Engineer: The target is the FlgN protein from Desulfovibrionaceae: MAETLNLLDQALDIGHEELQYLVAGEVDEASDAAERRGFLTTKALETKESVSLDQILDKLNKLKNLQGQLTSEAKKLHASLKSDIGRVKKENVRFKGYGSVVRGASLMPNRYINKVG

The starting binder is a nanobody: QVQLVESGGGLVQAGDSLRVSCAGSGFTFSTAPLGWFRQAPGKEREFVASINSNGLEIYADSVRGRFTISRDNAESMMYLQMNSLKPEDTAVYYCAASEGILDYSNILASFDYWGQGTQVTVSS

Folding the sequences together gives this model.
């Protein structure tokens, strides 16, 4: 198999691993796989070689379809993470308010209830 | 300003060889993806071959093994060596250049600049 086509097959293999990482929420692993997939794809198109259009199209179309799936899963994961951050922020605001009231008793006369904290 | 000028077309017999040339000017030739297309009477323009700036050559299956694309960046020339010509190869051959990265799934639309074409006629 031509080196170009072999590199594209390796990019496909890495992209399928990337998809599994995204589905599992393993962001660091997915990011590493994405970088390797991009490197392999770029290297394939920089290879000084001759190949048929039909052969390279078969691989590139598979990569394009896989890219669509990767994008979809990445959007789902991003939305899930934004929702989790929003919940944490709301909980911290409520908790912080209660914490300030409880701790303010000993130091200052103040309605210090909200100042430092 | 951007100009692509084909030359070398003509009338040949089946089985003959012919080389067509393309002179490029008005753009950075060495970094541009380049290609050859052809159009037979009553048919749509079809992809023949392309060569990117790194030397990756892509061929239509109908010409692979018979045609060879090459580029000479120092002279701003692209070539198509056509061997074992068949009557089916009869067409106007167009030189083309792209400003960007080729999208092989939409190869015709990837090319931004076109020459006027040179006629190649292969008689049986």
């Amino acid at each position: 198999m031509a080196e170009t086509l072999n590199l594209l097959d390796q990019a496909l293999d890495i992209g399928h691993e990337e998809l599994q990482y995204l589905v599992a929420g393993e962001v660091d692993e997915a990011s590493d796989a994405a970088e390797r997939r991009g490197f392999l794809t770029t290297k394939a198109l920089e290879t000084k070689e001759s190949v048929s259009l039909d052969q390279i199209l078969d691989k590139l179309n598979k990569l394009k379809n896989l890219q669509g799936q990767l994008t979809s899963e990445a959007k789902k994961l991003h939305a899930s993470l934004k929702s989790d951050i929003g919940r944490v922020k709301k909980e911290n605001v409520r908790f912080k308010g209660y914490g300030s009231v409880v701790r303010g008793a000993s130091l200052m006369p103040n309605r210090y209830i909200n100042k430092v904290g | 300003q951007v100009q692509l000028v084909e030359s070398g077309g003509g009338l040949v017999q089946a089985g003959d060889s012919l080389r067509v040339s393309c002179a490029g000017s008005g753009f950075t030739f060495s970094t541009a993806p380049l290609g050859w297309f052809r159009q037979a009477p009553g048919k749509e323009r079809e992809f023949v071959a392309s060569i990117n700036s790194n030397g990756l050559e892509i061929y239509a299956d109908s010409v692979r093994g018979r045609f060879t694309i090459s580029r000479d960046n120092a002279e701003s020339m692209m070539y198509l060596q056509m061997n074992s010509l068949k009557p089916e190869d009869t067409a106007v051959y167009y030189c083309a250049a792209s400003e960007g990265i080729l999208d092989y799934s939409n190869i015709l639309a990837s090319f931004d600049y076109w020459g006027q074409g040179t006629q190649v006629t292969v008689s049986s």

Where do they meet?

Analyst: Mainly along target residues Leu45 to Lys64, where a loop and a short strand connect two helices. Binder Glu57 and Tyr59, in CDR2, pair with that strand and its flanks through backbone hydrogen bonds. Binder Phe47, Ile58 and Tyr104 gather around target Leu53, and CDR3 reaches target Leu60 and Lys64. Numbering is sequential along each chain, not an antibody scheme. Every effect is judged from a modelled interface, so structures and outcomes alike are computed, not measured.

Engineer: The starting binder is our reference, and all swaps are in the binder. Gly55 only grazes target Thr47, Lys48 and Glu49. Does binding get worse or better with p.Gly55Ser?

Analyst: Worse, the prediction says. Serine rests against target Lys48, but this CDR2 turn may need the backbone freedom of glycine.

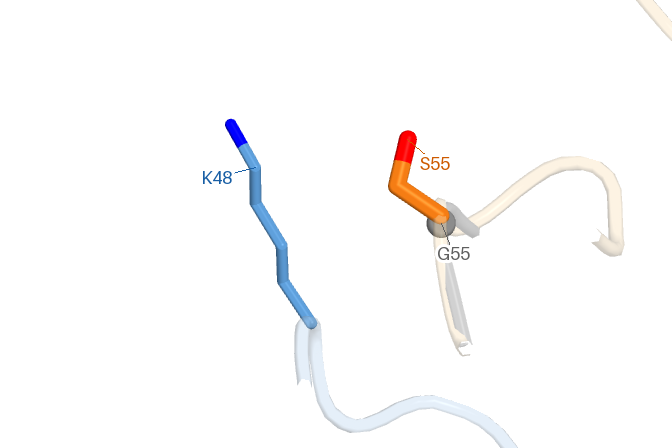
The p.Gly55Ser swap beside target Lys48, with old side chains gray, new ones orange and target residues blue. These views use one predicted model apiece and draw its polar contacts as dashes; the text follows the consensus of the predictions, so the two can differ.

Engineer: Binder Leu56 touches target Leu45 and Glu49, while Tyr59 touches target Ser50 and pairs with the strand. Would p.Leu56Phe/p.Tyr59Trp be a stronger or weaker candidate?

Analyst: Much weaker, as modelled. Phe56 meets target Thr4, Leu45, Val51 and Ile56, and Trp59 keeps the pairing and adds a hydrogen bond to target Ser50. These added contacts don't explain the loss, and neither swap can be blamed alone.

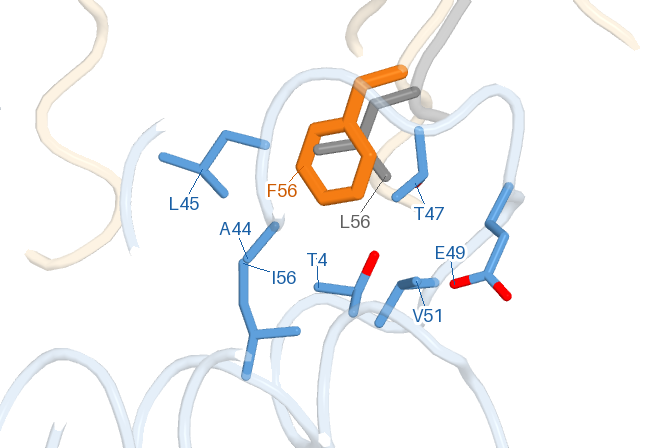
The p.Leu56Phe swap among target Thr4, Leu45, Val51 and Ile56.

Engineer: Binder Ile58 sits against target Val51, Leu53 and Ile56. Would p.Ile58Tyr compromise the hold?

Analyst: Yes, severely, by prediction. The variant has no reliable placement on the target. A large ring with a polar tip probably fits this hydrophobic patch poorly.

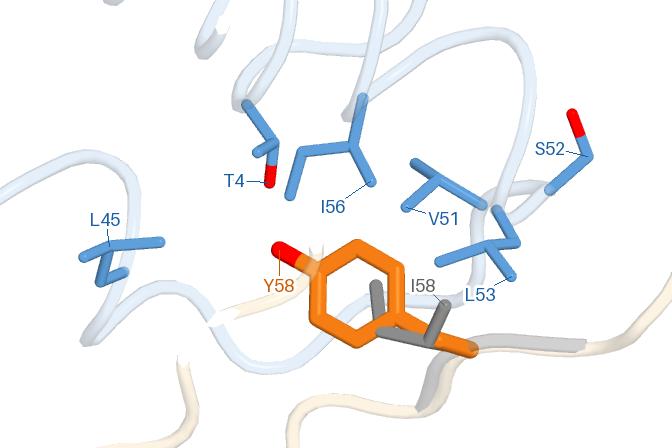
The p.Ile58Tyr variant laid onto the reference pose, near target Val51, Leu53 and Ile56.

Engineer: Binder Glu57 makes backbone bonds to target Glu49 and Val51 and touches Ser50. Is binding worse or better with p.Glu57Tyr?

Analyst: It is predicted to be far worse. The model settles on no clear arrangement, so an aromatic ring may disturb the strand pairing.

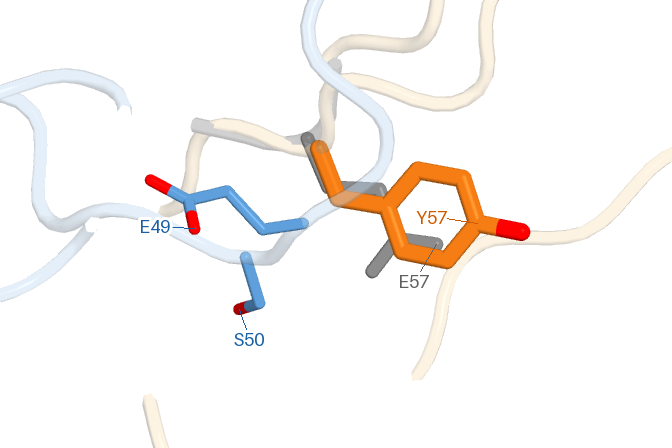
The p.Glu57Tyr swap beside target Glu49 and Ser50.

Engineer: Back at binder Gly55, which skims the target loop, would p.Gly55Thr make a stronger or weaker candidate?

Analyst: Much weaker, in the prediction. Like serine, threonine touches target Lys48. Its branched side chain plausibly suits the turn even less.

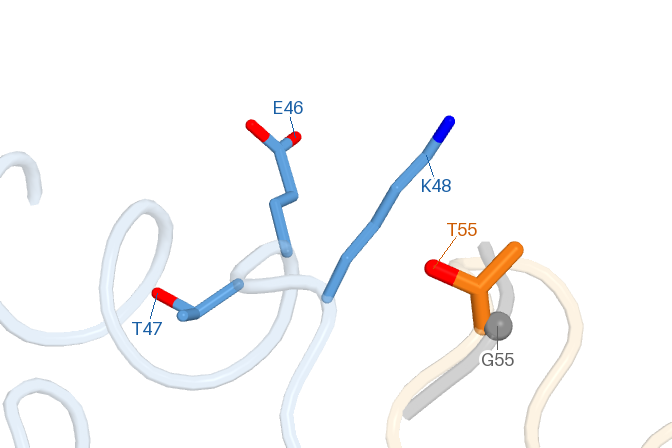
The p.Gly55Thr swap near target Glu46, Thr47 and Lys48, with the old binder laid onto the new pose.

Engineer: Would p.Leu56Tyr, replacing the leucine against target Leu45 and Glu49, loosen the hold?

Analyst: Yes, a large loss is expected. There is no dependable structure to inspect, but tyrosine may be too bulky for the space leucine fills.

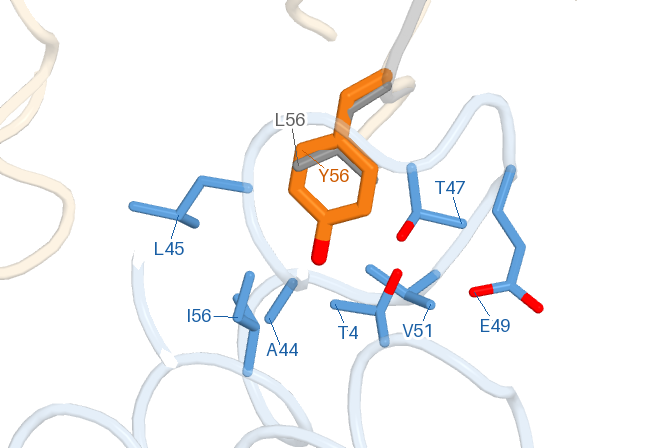
The p.Leu56Tyr variant laid onto the reference pose, near target Leu45, Glu49 and Val51.

Engineer: Binder Asn52 hydrogen-bonds to the backbone of target Leu45, a residue binder Leu56 also touches. Does binding get worse or better with p.Asn52Asp/p.Leu56Phe?

Analyst: Far worse, as computed, and the binder's position becomes uncertain. Aspartate lacks asparagine's side-chain hydrogen bond donor, and phenylalanine adds bulk. Either could be responsible.

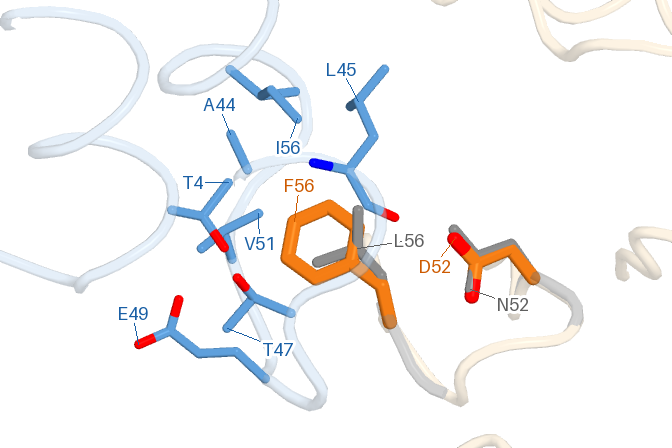
The p.Asn52Asp/p.Leu56Phe variant laid onto the reference pose, near target Leu45, Thr47 and Glu49.

Engineer: Binder Glu57 lies along the target strand at Ser50. Would p.Glu57Ile be stronger or weaker?

Analyst: Weaker, the model suggests. The backbone bonds survive and binder Leu56 gains one to target Thr47, but binder Tyr104 loses target Leu53. A hydrophobic side chain may be a poor match for the polar surroundings of position 57.

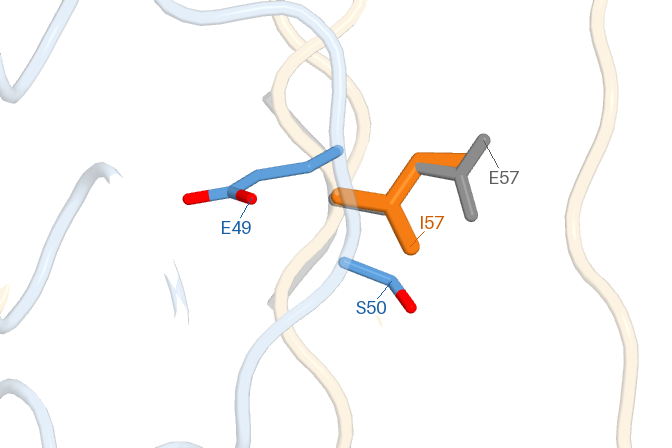
The p.Glu57Ile swap beside target Glu49 and Ser50.

Engineer: Would p.Leu56Ile, at the contact with target Leu45 and Glu49, compromise the hold?

Analyst: Yes, the predicted hold is far poorer, with no trustworthy pose. The two residues are isomers, which suggests that shape matters here: isoleucine branches closer to the backbone.

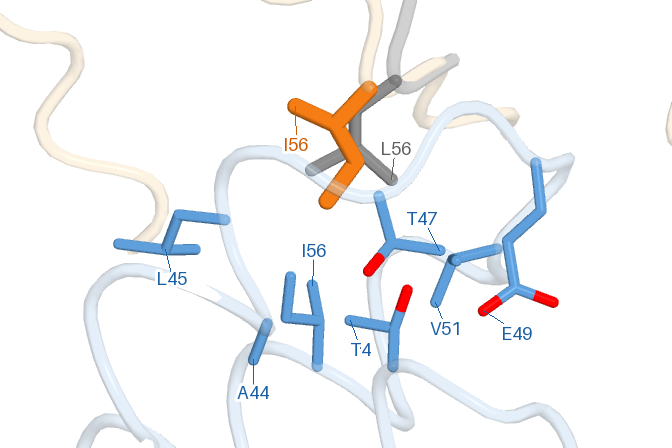
The p.Leu56Ile swap among target Leu45, Thr47, Glu49 and Val51.

Engineer: Binder Asn54 rests on target Glu46, and binder Glu57 pairs with the strand. Is binding worse or better with p.Asn54Gln/p.Glu57Phe?

Analyst: Much worse, by prediction, and the complex is poorly defined. That echoes tyrosine at position 57, although the glutamine may contribute too.

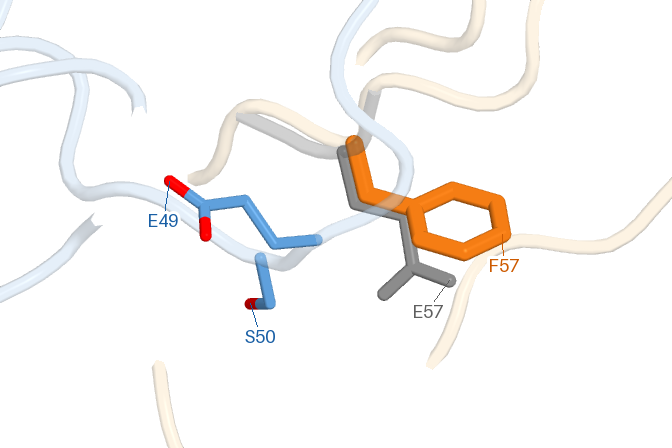
The p.Glu57Phe swap beside target Glu49 and Ser50.

Engineer: Take binder Asn52, bonded to target Leu45, with binder Glu57, bonded to target Glu49 and Val51. Would p.Asn52His/p.Glu57Ser be stronger or weaker?

Analyst: Weaker, as modelled. His52 gives up its bond and touches target Val116, while Ser57 keeps the pairing and adds a bond to the backbone of target Glu49. Binder Asn54 gains bonds to target residues 45 to 47, but some packing on target Val51 and Leu60 disappears. That loss may outweigh the new bonds; the two swaps' shares are unknown.

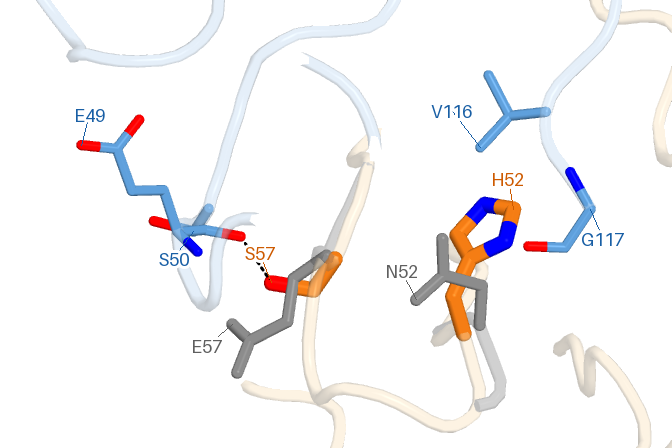
The p.Asn52His/p.Glu57Ser swaps near target Glu49, Ser50 and Val116, with the old binder laid onto the new pose.

Engineer: Binder Asp103, in CDR3, has no consistent contact with the target. Would p.Asp103Trp compromise the hold?

Analyst: Yes, greatly, according to the prediction. Tryptophan finds no lasting contact either, and binder Arg64 loses target Val51. The contacts don't account for so large a drop.

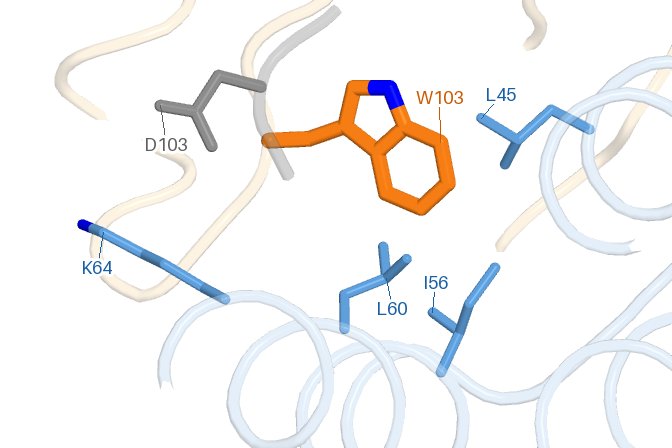
The p.Asp103Trp swap with target Leu45, Ile56, Leu60 and Lys64.

Engineer: Returning to binder Glu57, alongside target Glu49, Ser50 and Val51, does binding get worse or better with p.Glu57Arg?

Analyst: Better, the prediction says, and this variant becomes the reference. Arginine keeps the same contacts. New hydrogen bonds join binder Asn54, Leu56 and Arg64 to target Lys48, Thr47 and Gln55, respectively, though binder Ile58 loses target Val51. Arginine is long and polar like glutamate, and its positive charge probably sits better near target Glu49, although no salt bridge appears.

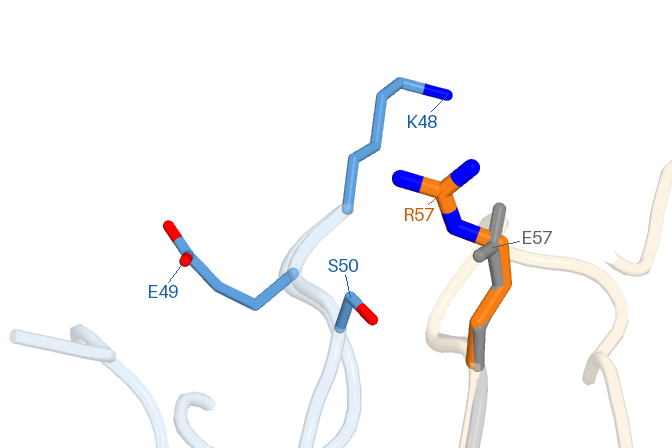
The p.Glu57Arg swap beside target Lys48, Glu49 and Ser50.

Engineer: Binder Asn54 now touches target Glu46 and has a backbone bond to target Lys48. Would adding p.Asn54Tyr make a stronger or weaker candidate?

Analyst: Stronger, as computed, so the reference now carries Tyr54 and Arg57. The bond to target Lys48 goes, but tyrosine both lies against target Glu46 and hydrogen-bonds to it. That combination may explain the gain.

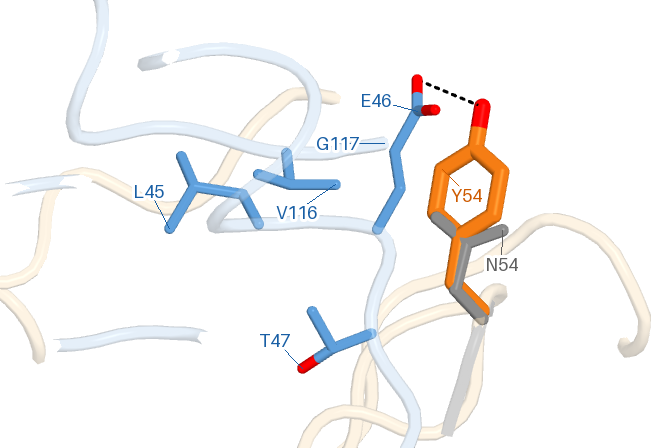
The p.Asn54Tyr swap near target Leu45, Glu46 and Thr47.

Engineer: Binder Ile58 contacts target Leu53 and Ile56, and binder Tyr59 pairs with target Val51 and Leu53. Would p.Ile58Thr/p.Tyr59His loosen the hold?

Analyst: Yes, the expected loss is large, and no convincing pose emerges. Threonine may be too polar for that patch, but its effect can't be separated from the histidine's.

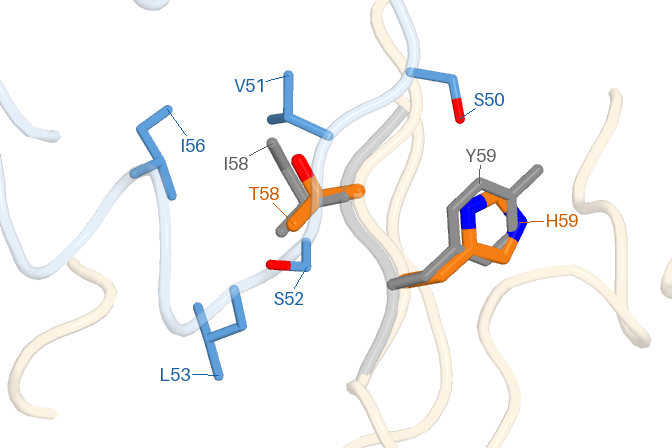
The p.Ile58Thr/p.Tyr59His variant laid onto the reference pose, near target Val51, Leu53 and Ile56.

Engineer: In this reference, binder Leu56 touches target Leu45 and shares a backbone bond with target Thr47. Is binding worse or better with p.Leu56Ile here?

Analyst: Again far worse in the model, which cannot place the binder reliably. The same result in two backgrounds points to a need for leucine's shape.

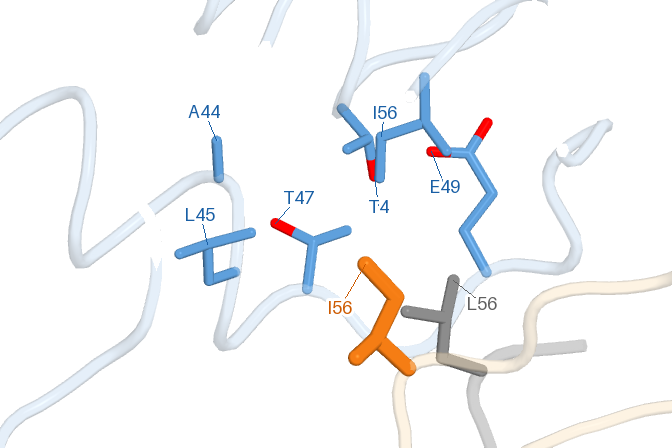
The p.Leu56Ile swap near target Leu45, Thr47 and Glu49.

Engineer: Binder Tyr54 touches and hydrogen-bonds to target Glu46. Would p.Tyr54Met be stronger or weaker?

Analyst: Weaker, by prediction. Methionine still touches target Glu46 but makes no hydrogen bond, which supports a role for tyrosine's hydroxyl.

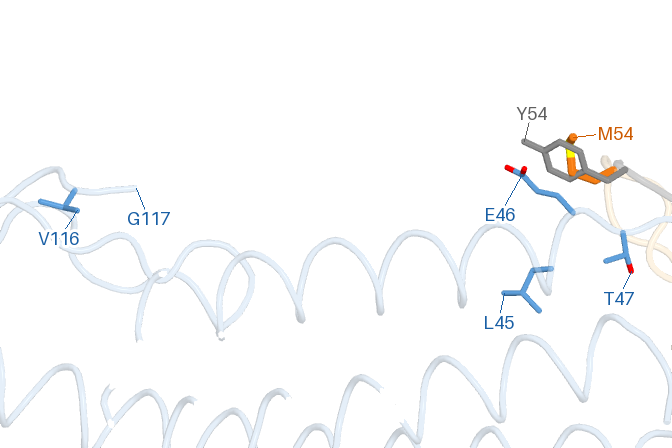
The p.Tyr54Met swap near target Leu45, Glu46 and Thr47.

Engineer: Binder Ile58 sits on target Leu53 and Ile56, while binder Ser105 now only brushes target Leu57 and Asn61. Would p.Ile58Val/p.Ser105Leu compromise the hold?

Analyst: Unlikely; the hold is predicted to tighten, and both swaps join the reference. Val58 keeps only target Leu53, Leu105 lies across target Leu57, Leu60, Asn61 and Lys64, and binder Tyr104 gains target Leu45. Better coverage of the helix is a plausible reason, though neither swap is tested alone.

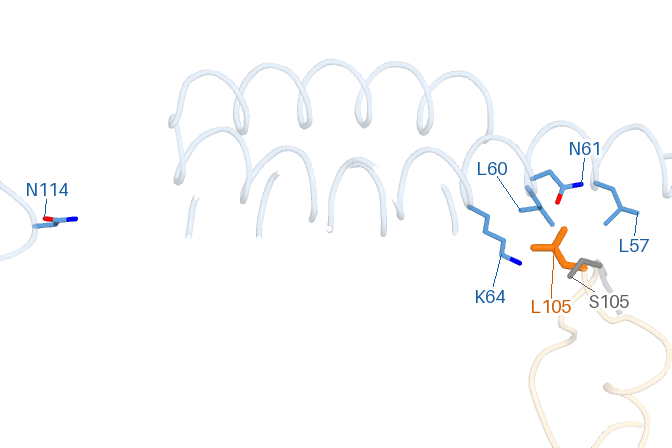
The p.Ser105Leu swap against target Leu57, Leu60, Asn61 and Lys64.

Engineer: Which design is best overall?

Analyst: The one carrying p.Asn54Tyr/p.Glu57Arg/p.Ile58Val/p.Ser105Leu. Its interface is modelled with confidence, and it is predicted to bind far better than the starting nanobody.

Its sequence is: QVQLVESGGGLVQAGDSLRVSCAGSGFTFSTAPLGWFRQAPGKEREFVASINSYGLRVYADSVRGRFTISRDNAESMMYLQMNSLKPEDTAVYYCAASEGILDYLNILASFDYWGQGTQVTVSS

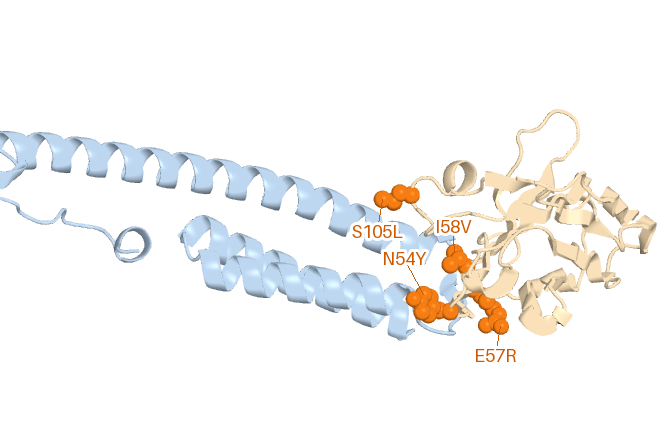
The whole final complex, with the target pale blue, the binder pale orange and the side chains that differ from the start as orange spheres.

Engineer: So what does this target want from a binder?

Analyst: The predictions favor a CDR2 that pairs with the target strand through the backbone of binder positions 57 and 59, with a long, positive arginine at 57. Beside the target loop, they favor binder Asn52 bonding to target Leu45, Tyr54 bonding to target Glu46, glycine at 55 and leucine at 56.

Along the following helix they favor hydrophobic cover: binder Phe47 and a compact valine or isoleucine at 58 on target Leu53, and binder Tyr104 and Leu105 around target Leu60. Val58 and Leu105 are supported only as a pair. Binder framework residues Asp61 and Arg64 add hydrogen bonds to target Ser52 and Gln55, though no variant probes them.

In the binder, the predictions disfavor serine or threonine at 55, isoleucine or aromatic rings at 56, hydrophobic or aromatic residues at 57, tyrosine at 58 and tryptophan at 103. Extra contacts alone are a poor guide, since several variants gain them and still fare worse.